Mutating a nanobody against a bacterial DUF1064 domain-containing protein

Target sequence: MSQRVYEDVGRGRYDINGKEMFFRSKWEANYALYLDFLVKQKQIKKWAYEEDTFIFDKIKFGTRSYKPDFKVYNEDKNFEYHEVKGHMTARSKTQIKRMAKYYPDIKLIIIDEDIYEDIKKKLGKMLKFY

Starting nanobody (VHH): QVQLVESGGGLVQPGGRLRLSCAASGFKGPIIMMQWYRQSPGTERELVAAILIDDGMTDYGDSVKGRFTISRDNAKTTVYLEMNSLKPEDTATYYCSAFANFKDYWGRGTQVTVSS

Predicted complex (target, then binder):
């Protein structure tokens, strides 16, 4: 029994504390609510959705690129990327491996189903997750 | 060093009242949420109440809604559980929990026994 279809069905516009934003899934929209809460709690400085694209220009068969879901900024100039994935596809696994190989200094955090569901269980009702 | 110290447990008659306290110390960053859980021998740990530390928003387990109240002090370092209309099925060890940086922290627990 797969839940991957339900994760993709939520593509559209969402209200994130008064700002209308487009997300490719309900999980991404809910994670944005969580990140926005972390800004309010002063655990992170700010966040952005799909802000950067990484190019793997040493790939022989065309340019392969990867756009992480979220860029998360800490209080100093440090940042990291968060990728919200309910299920790892072969394409996603390839992109993650290429990030580790070609951009080893870039911190990429995978928010898998276990992490997402734990956040939702603890905070989903209070943060009014969709 | 992180500490969560519960107090206020004890023996009380059915219909009685108790107030539990949990003092948090040693956290390096902000605590996002504090919670009360309870567990009787042979059962799974059950969420009783939760509070978001910064804005004070609360949530309750269905079995205690309307009878128990979670609150926090002005310094946001102590949370309380006011327990009213206590029943024998409320008998359990009550644990304080704090959520910060994707991690749960636990106190040692305090015993509440409701018996005539």

The site on the DUF1064 protein is mostly helical. One stretch runs from Tyr31 through Tyr34, Phe37, Leu38 and Gln41 into a loop at Lys42 and Gln43. Another holds Ile115, Asp118, Ile119, Lys122, Leu123 and Met126, and strands supply His82, Ile109 and Ile111. Numbering is sequential along each chain and follows no antibody scheme. Every structure and binding effect here is computed, not measured. The starting nanobody, which has no reliable pose on the target, is the first parent sequence.

Phenylalanine in place of Ile32, in the binder's CDR1, weakens predicted affinity. Neither version settles into a dependable pose, so no contacts explain the drop. Ile32 stays.

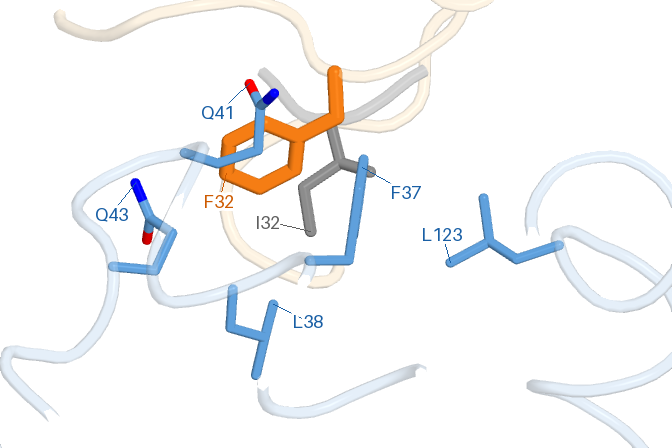
Phenylalanine (orange) in place of Ile32 (gray), with target Phe37, Leu38, Gln41, Gln43 and Leu123 in blue. These views use one predicted model apiece and draw its polar contacts as dashes; the description keeps to bonds found in a majority of the models.

It would seem that proline in place of Phe99, in CDR3, leaves predicted affinity lower. The pose remains uncertain, so the loss of the ring and proline's constraint on the backbone are only possible causes. Phe99 stays.

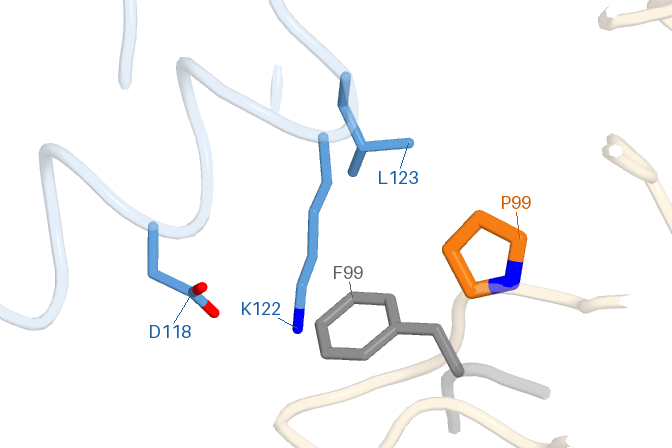
Proline in place of Phe99, with target Asp118, Lys122 and Leu123.

Swapping in leucine in place of Phe102, in CDR3, is expected to make a stronger binder. A well-defined pose appears, with Leu102 against target Tyr34 and Ile115. A branched aliphatic side chain may fit this hydrophobic patch better than a rigid ring. This mutant becomes the parent sequence.

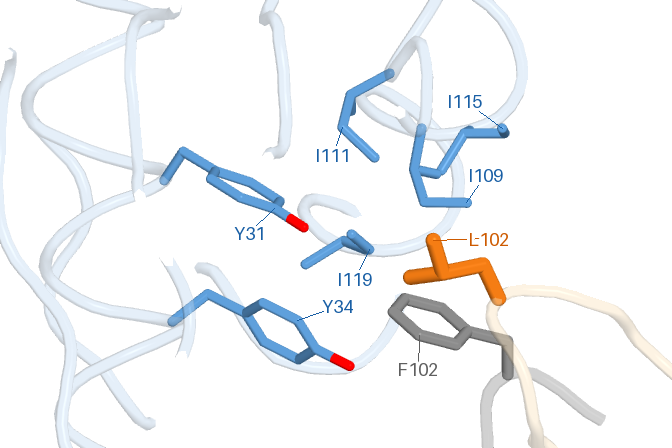
Leucine in place of Phe102, with target residues including Tyr34, Ile115 and Ile119.

Carrying tryptophan in place of Leu52, in CDR2, the binder is predicted to bind far worse than the parent sequence. Leu52 rests on target Phe37 and Met126, whereas the mutant cannot be placed reliably. The indole is probably too bulky for that space, and the mutation is dropped.

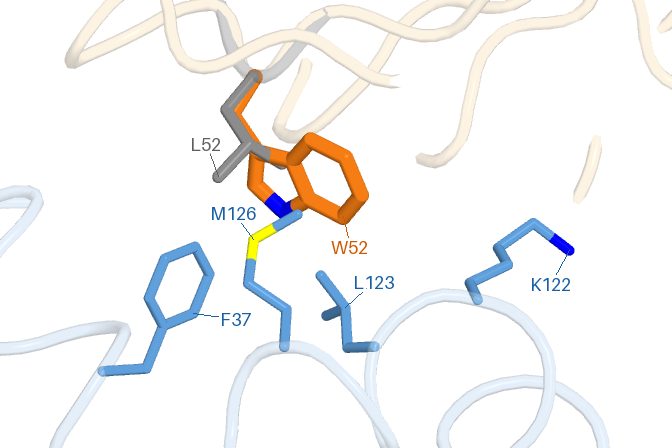
Tryptophan in place of Leu52, overlaid on the parent pose, with target Phe37, Lys122, Leu123 and Met126.

Introducing glycine in place of Asp55, in CDR2, keeps predicted affinity about level. The hydrogen bond to target Gln41 fades to a glancing contact, while binder Leu102 gains packing against target Ile119. Either the bond matters little or the new packing offsets its loss. The parent sequence keeps Asp55.

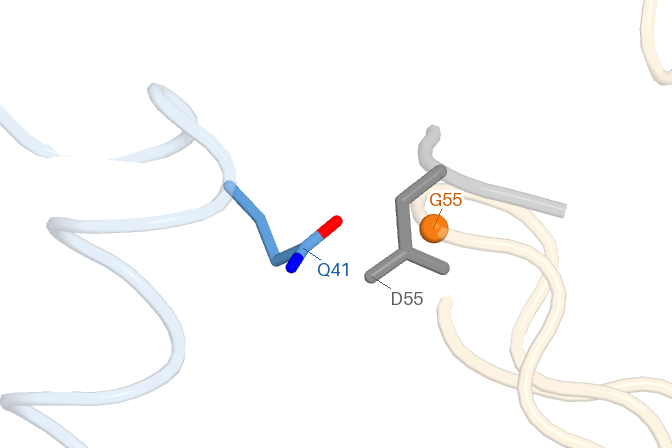
Glycine in place of Asp55, with target Gln41.

Phenylalanine in place of Leu52 on the binder: computed binding sharply down against the parent sequence. Leucine's packing on target Phe37 and Met126 again gives way to an unresolved pose. With two aromatics failing here, shape appears to matter as well as hydrophobicity. Leu52 stays.

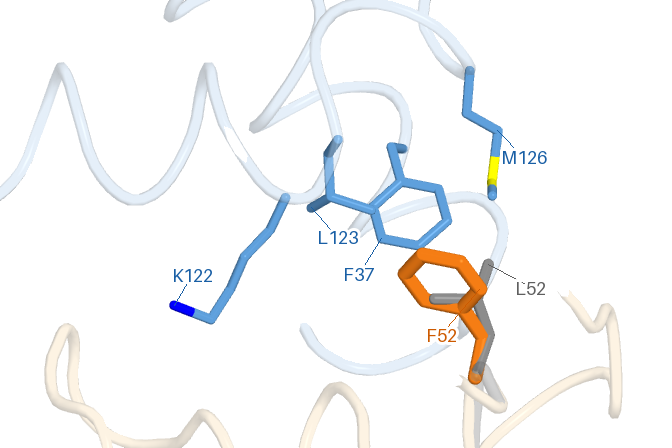
Phenylalanine in place of Leu52, overlaid on the parent pose, with target Phe37, Lys122, Leu123 and Met126.

Threonine in place of Ile31, in CDR1, leaves predicted affinity much as it is. Isoleucine only grazes target Gln43 and threonine makes no lasting contact, which suggests a peripheral position. Binder Pro30 trades packing on Gln43 for a backbone hydrogen bond to it, and binder Met33 and Asp59 meet target Leu123 and Lys125, respectively. The mutation is not kept.

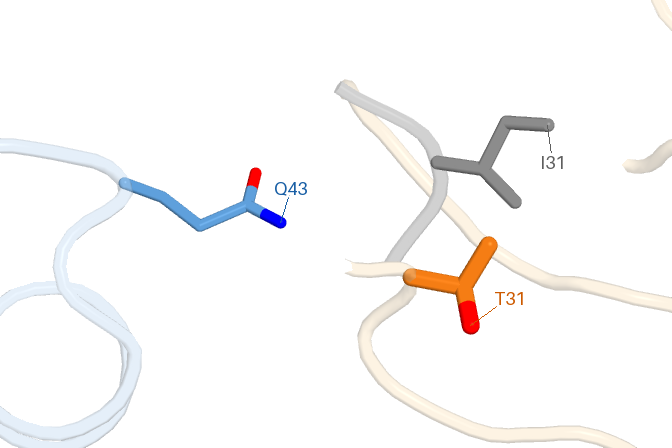
Threonine in place of Ile31, with target Gln43.

It would seem that tyrosine in place of Leu102 leaves modelled affinity far lower. The defined pose, with leucine on target Tyr34 and Ile115, is lost. Tyrosine resembles the original phenylalanine, strengthening the inference that rings fit poorly here. Leu102 stays.

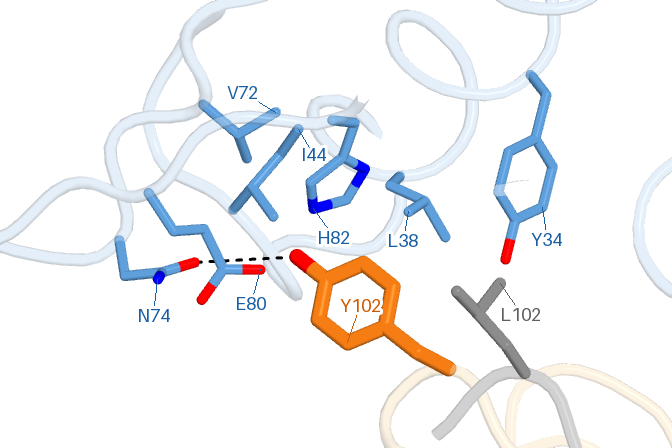
Tyrosine in place of Leu102, with target residues including Tyr34, Leu38 and His82.

Swapping in tyrosine in place of Asp55 is expected to make a weaker binder. The hydrogen bond to target Gln41 is exchanged for packing on Phe37. Binder Ile32, Asp59 and Leu102 also pick up target Leu123, Lys125 and Ile119, respectively. The contacts do not readily explain the decline, since glycine loses the same bond without penalty. Asp55 stays.

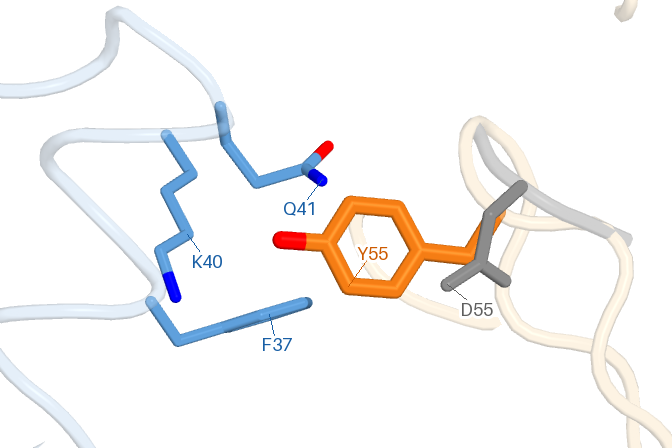
Tyrosine in place of Asp55, with the parent overlaid on the mutant pose, beside target Phe37, Lys40 and Gln41.

Carrying alanine in place of Leu102, the binder is predicted to bind far worse than the parent sequence. It no longer has a clear pose. A methyl group is probably too short to span target Tyr34 and Ile115 as leucine does, so avoiding a ring is not enough. The mutation is dropped.

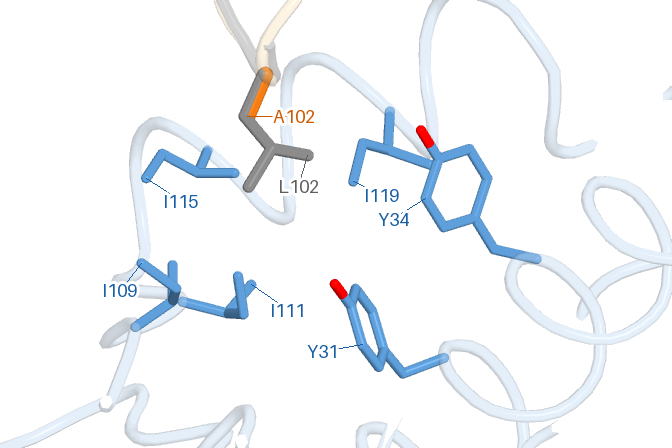
Alanine in place of Leu102, overlaid on the parent pose, with target residues including Tyr34 and Ile115.

Introducing tryptophan in place of Leu102 greatly lowers predicted affinity. Leucine's contacts with target Tyr34 and Ile115 once more give way to an uncertain placement. Leucine, which stays, outperforms three aromatics and alanine, pointing to a patch suited to a medium-sized aliphatic group.

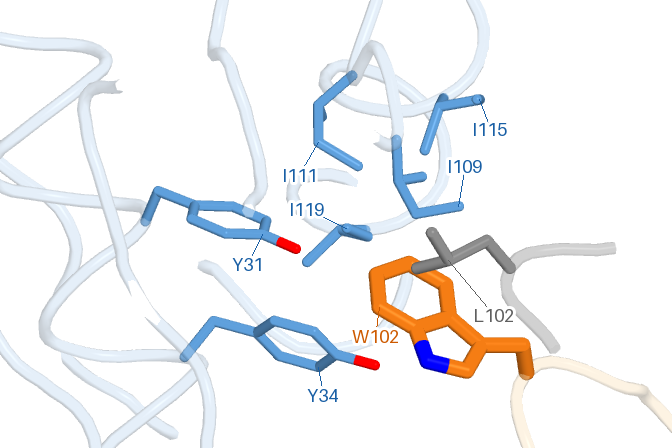
Tryptophan in place of Leu102, with target residues including Tyr34, Ile115 and Ile119.

Glutamate in place of Asp104, in the binder's CDR3: computed binding far down against the parent sequence. Asp104 forms a salt bridge with target Lys122 while lying near the like-charged target Asp118. Glutamate keeps the charge, yet the pose becomes unreliable. Its extra methylene may misplace the carboxylate between these attracting and repelling neighbours. Asp104 stays.

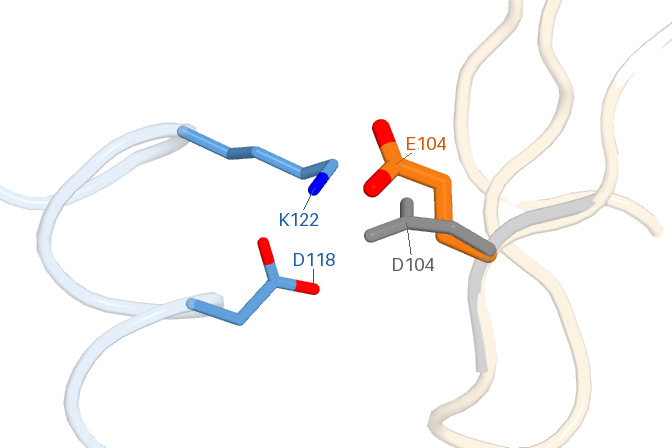
Glutamate in place of Asp104, overlaid on the parent pose, with target Asp118 and Lys122.

Glutamate in place of Asp54, in CDR2, improves predicted affinity. Both residues lie against target Gln41, so the contacts give no clear reason, though longer reach may suit this polar edge. This mutant becomes the parent sequence, carrying Glu54 and Leu102.

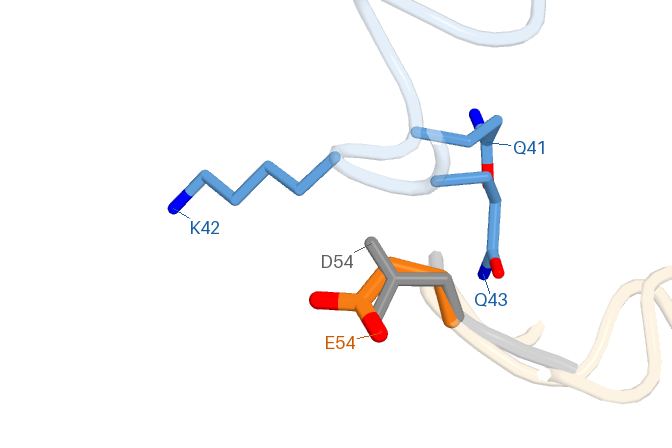
Glutamate in place of Asp54, with target Gln41, Lys42 and Gln43.

It would seem that leucine in place of Ile32 leaves predicted affinity far higher. Leucine retains isoleucine's contacts with target Phe37, Leu38 and Gln43 and adds Gln41. Binder Glu54 gains a salt bridge to target Lys42, while binder Met57 loses touch with target Met126. Moving the branch point away from the backbone may seat CDR1 better and help the charges pair. Leu32 joins the parent sequence.

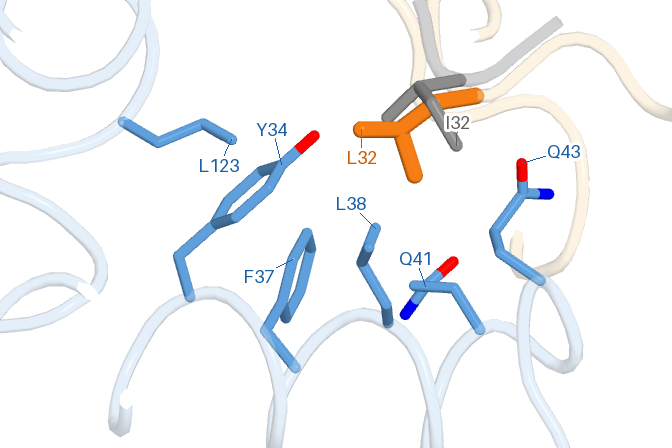
Leucine in place of Ile32, with target residues including Phe37, Leu38, Gln41 and Gln43.

Swapping in leucine in place of Met33, in CDR1, is expected to leave about as good a binder. Packing shifts from target Leu123 to Lys122, whose long hydrocarbon stem plausibly offers a comparable surface. The parent sequence keeps Met33.

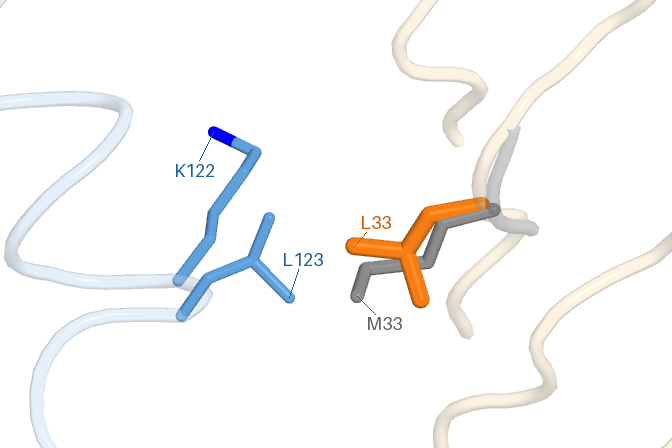
Leucine in place of Met33, with target Lys122 and Leu123.

Carrying valine in place of Leu32, the binder is predicted to bind worse than the parent sequence. Valine holds target Phe37 but gives up Leu38, Gln41 and Gln43. Binder Met57 regains target Met126, and binder Glu54 loses its salt bridge to target Lys42. Shorter than leucine and branched like isoleucine, valine seems to undo the improved seating. Leu32 stays.

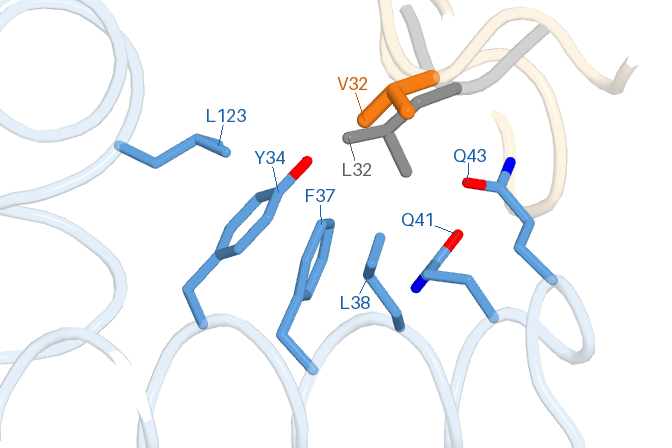
Valine in place of Leu32, with target residues including Phe37, Leu38, Gln41 and Gln43.

Introducing glycine in place of Asp104 lowers predicted affinity steeply. The salt bridge disappears, and glycine only skims target Asp118 and Lys122. Any relief of repulsion from Asp118 apparently falls well short of repaying that loss. The mutation is dropped.

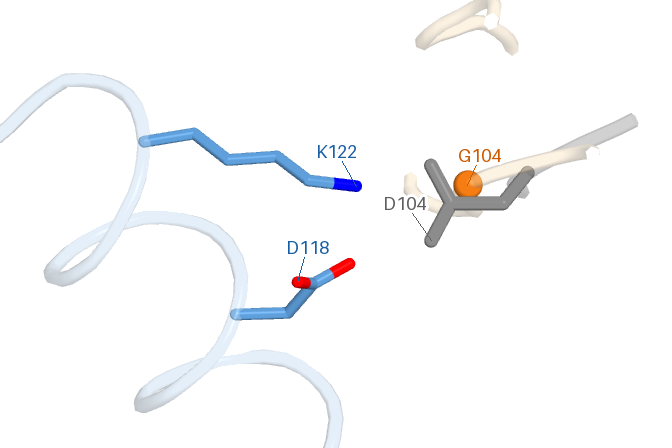
Glycine in place of Asp104, with target Asp118 and Lys122.

Glutamine in place of Asp104 on the binder: computed binding far below that of the parent sequence. Glutamine lies along target Lys122 and hydrogen-bonds to it, but forms no salt bridge, and binder Leu102 loses target Ile115. Together with glutamate and glycine, this suggests that the position needs both negative charge and short reach. Asp104 stays.

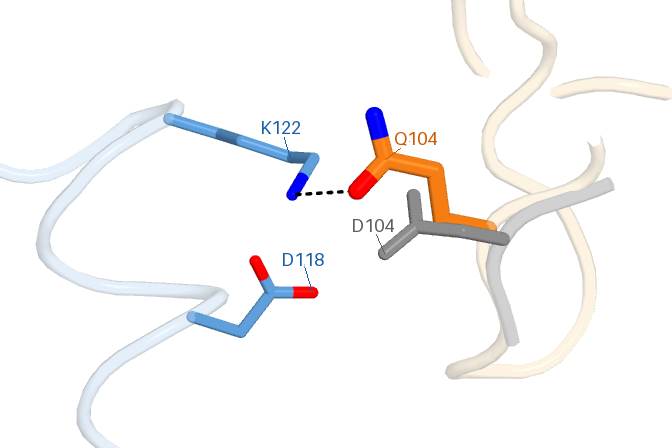
Glutamine in place of Asp104, with target Asp118 and Lys122.

The best design carries leucine in place of Ile32, glutamate in place of Asp54 and leucine in place of Phe102. It has a confidently modelled interface and is predicted to bind far better than the starting nanobody.

Final sequence: QVQLVESGGGLVQPGGRLRLSCAASGFKGPILMMQWYRQSPGTERELVAAILIEDGMTDYGDSVKGRFTISRDNAKTTVYLEMNSLKPEDTATYYCSAFANLKDYWGRGTQVTVSS

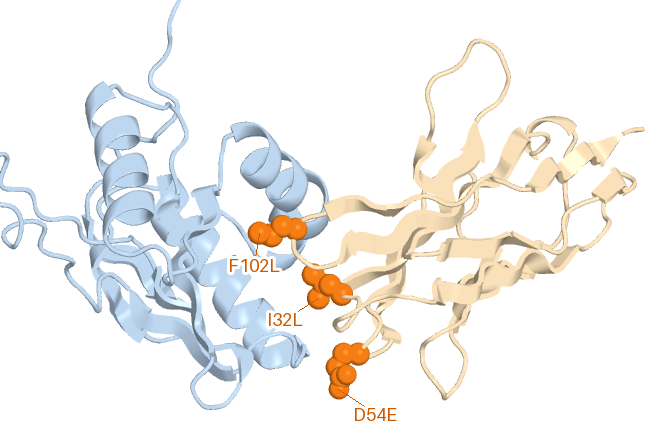
The final complex, with the target pale blue, the binder pale orange and its changed side chains Leu32, Glu54 and Leu102 as orange spheres.

Against this target, the predictions favor a leucine in each CDR. Binder Leu32 covers target Phe37, Leu38, Gln41 and Gln43, binder Leu52 meets target Phe37 and Met126, and binder Leu102 sits on target Tyr34 and Ile115. They also favor two acids of particular lengths facing the target's lysines: glutamate at 54 for Lys42, a pairing seen with Leu32 present, and aspartate at 104 for Lys122.

Binder Pro30, Met33 and Phe99 add packing on target Gln43, Leu123 and Lys122, respectively, and binder Asp55 hydrogen-bonds to target Gln41. There is some latitude, since threonine at 31, leucine at 33 and glycine at 55 each leave predicted binding about level. The predictions argue against aromatic rings at 32, 52, 55 and 102, smaller side chains at 32 and 102, proline at 99, and lengthening or neutralizing Asp104.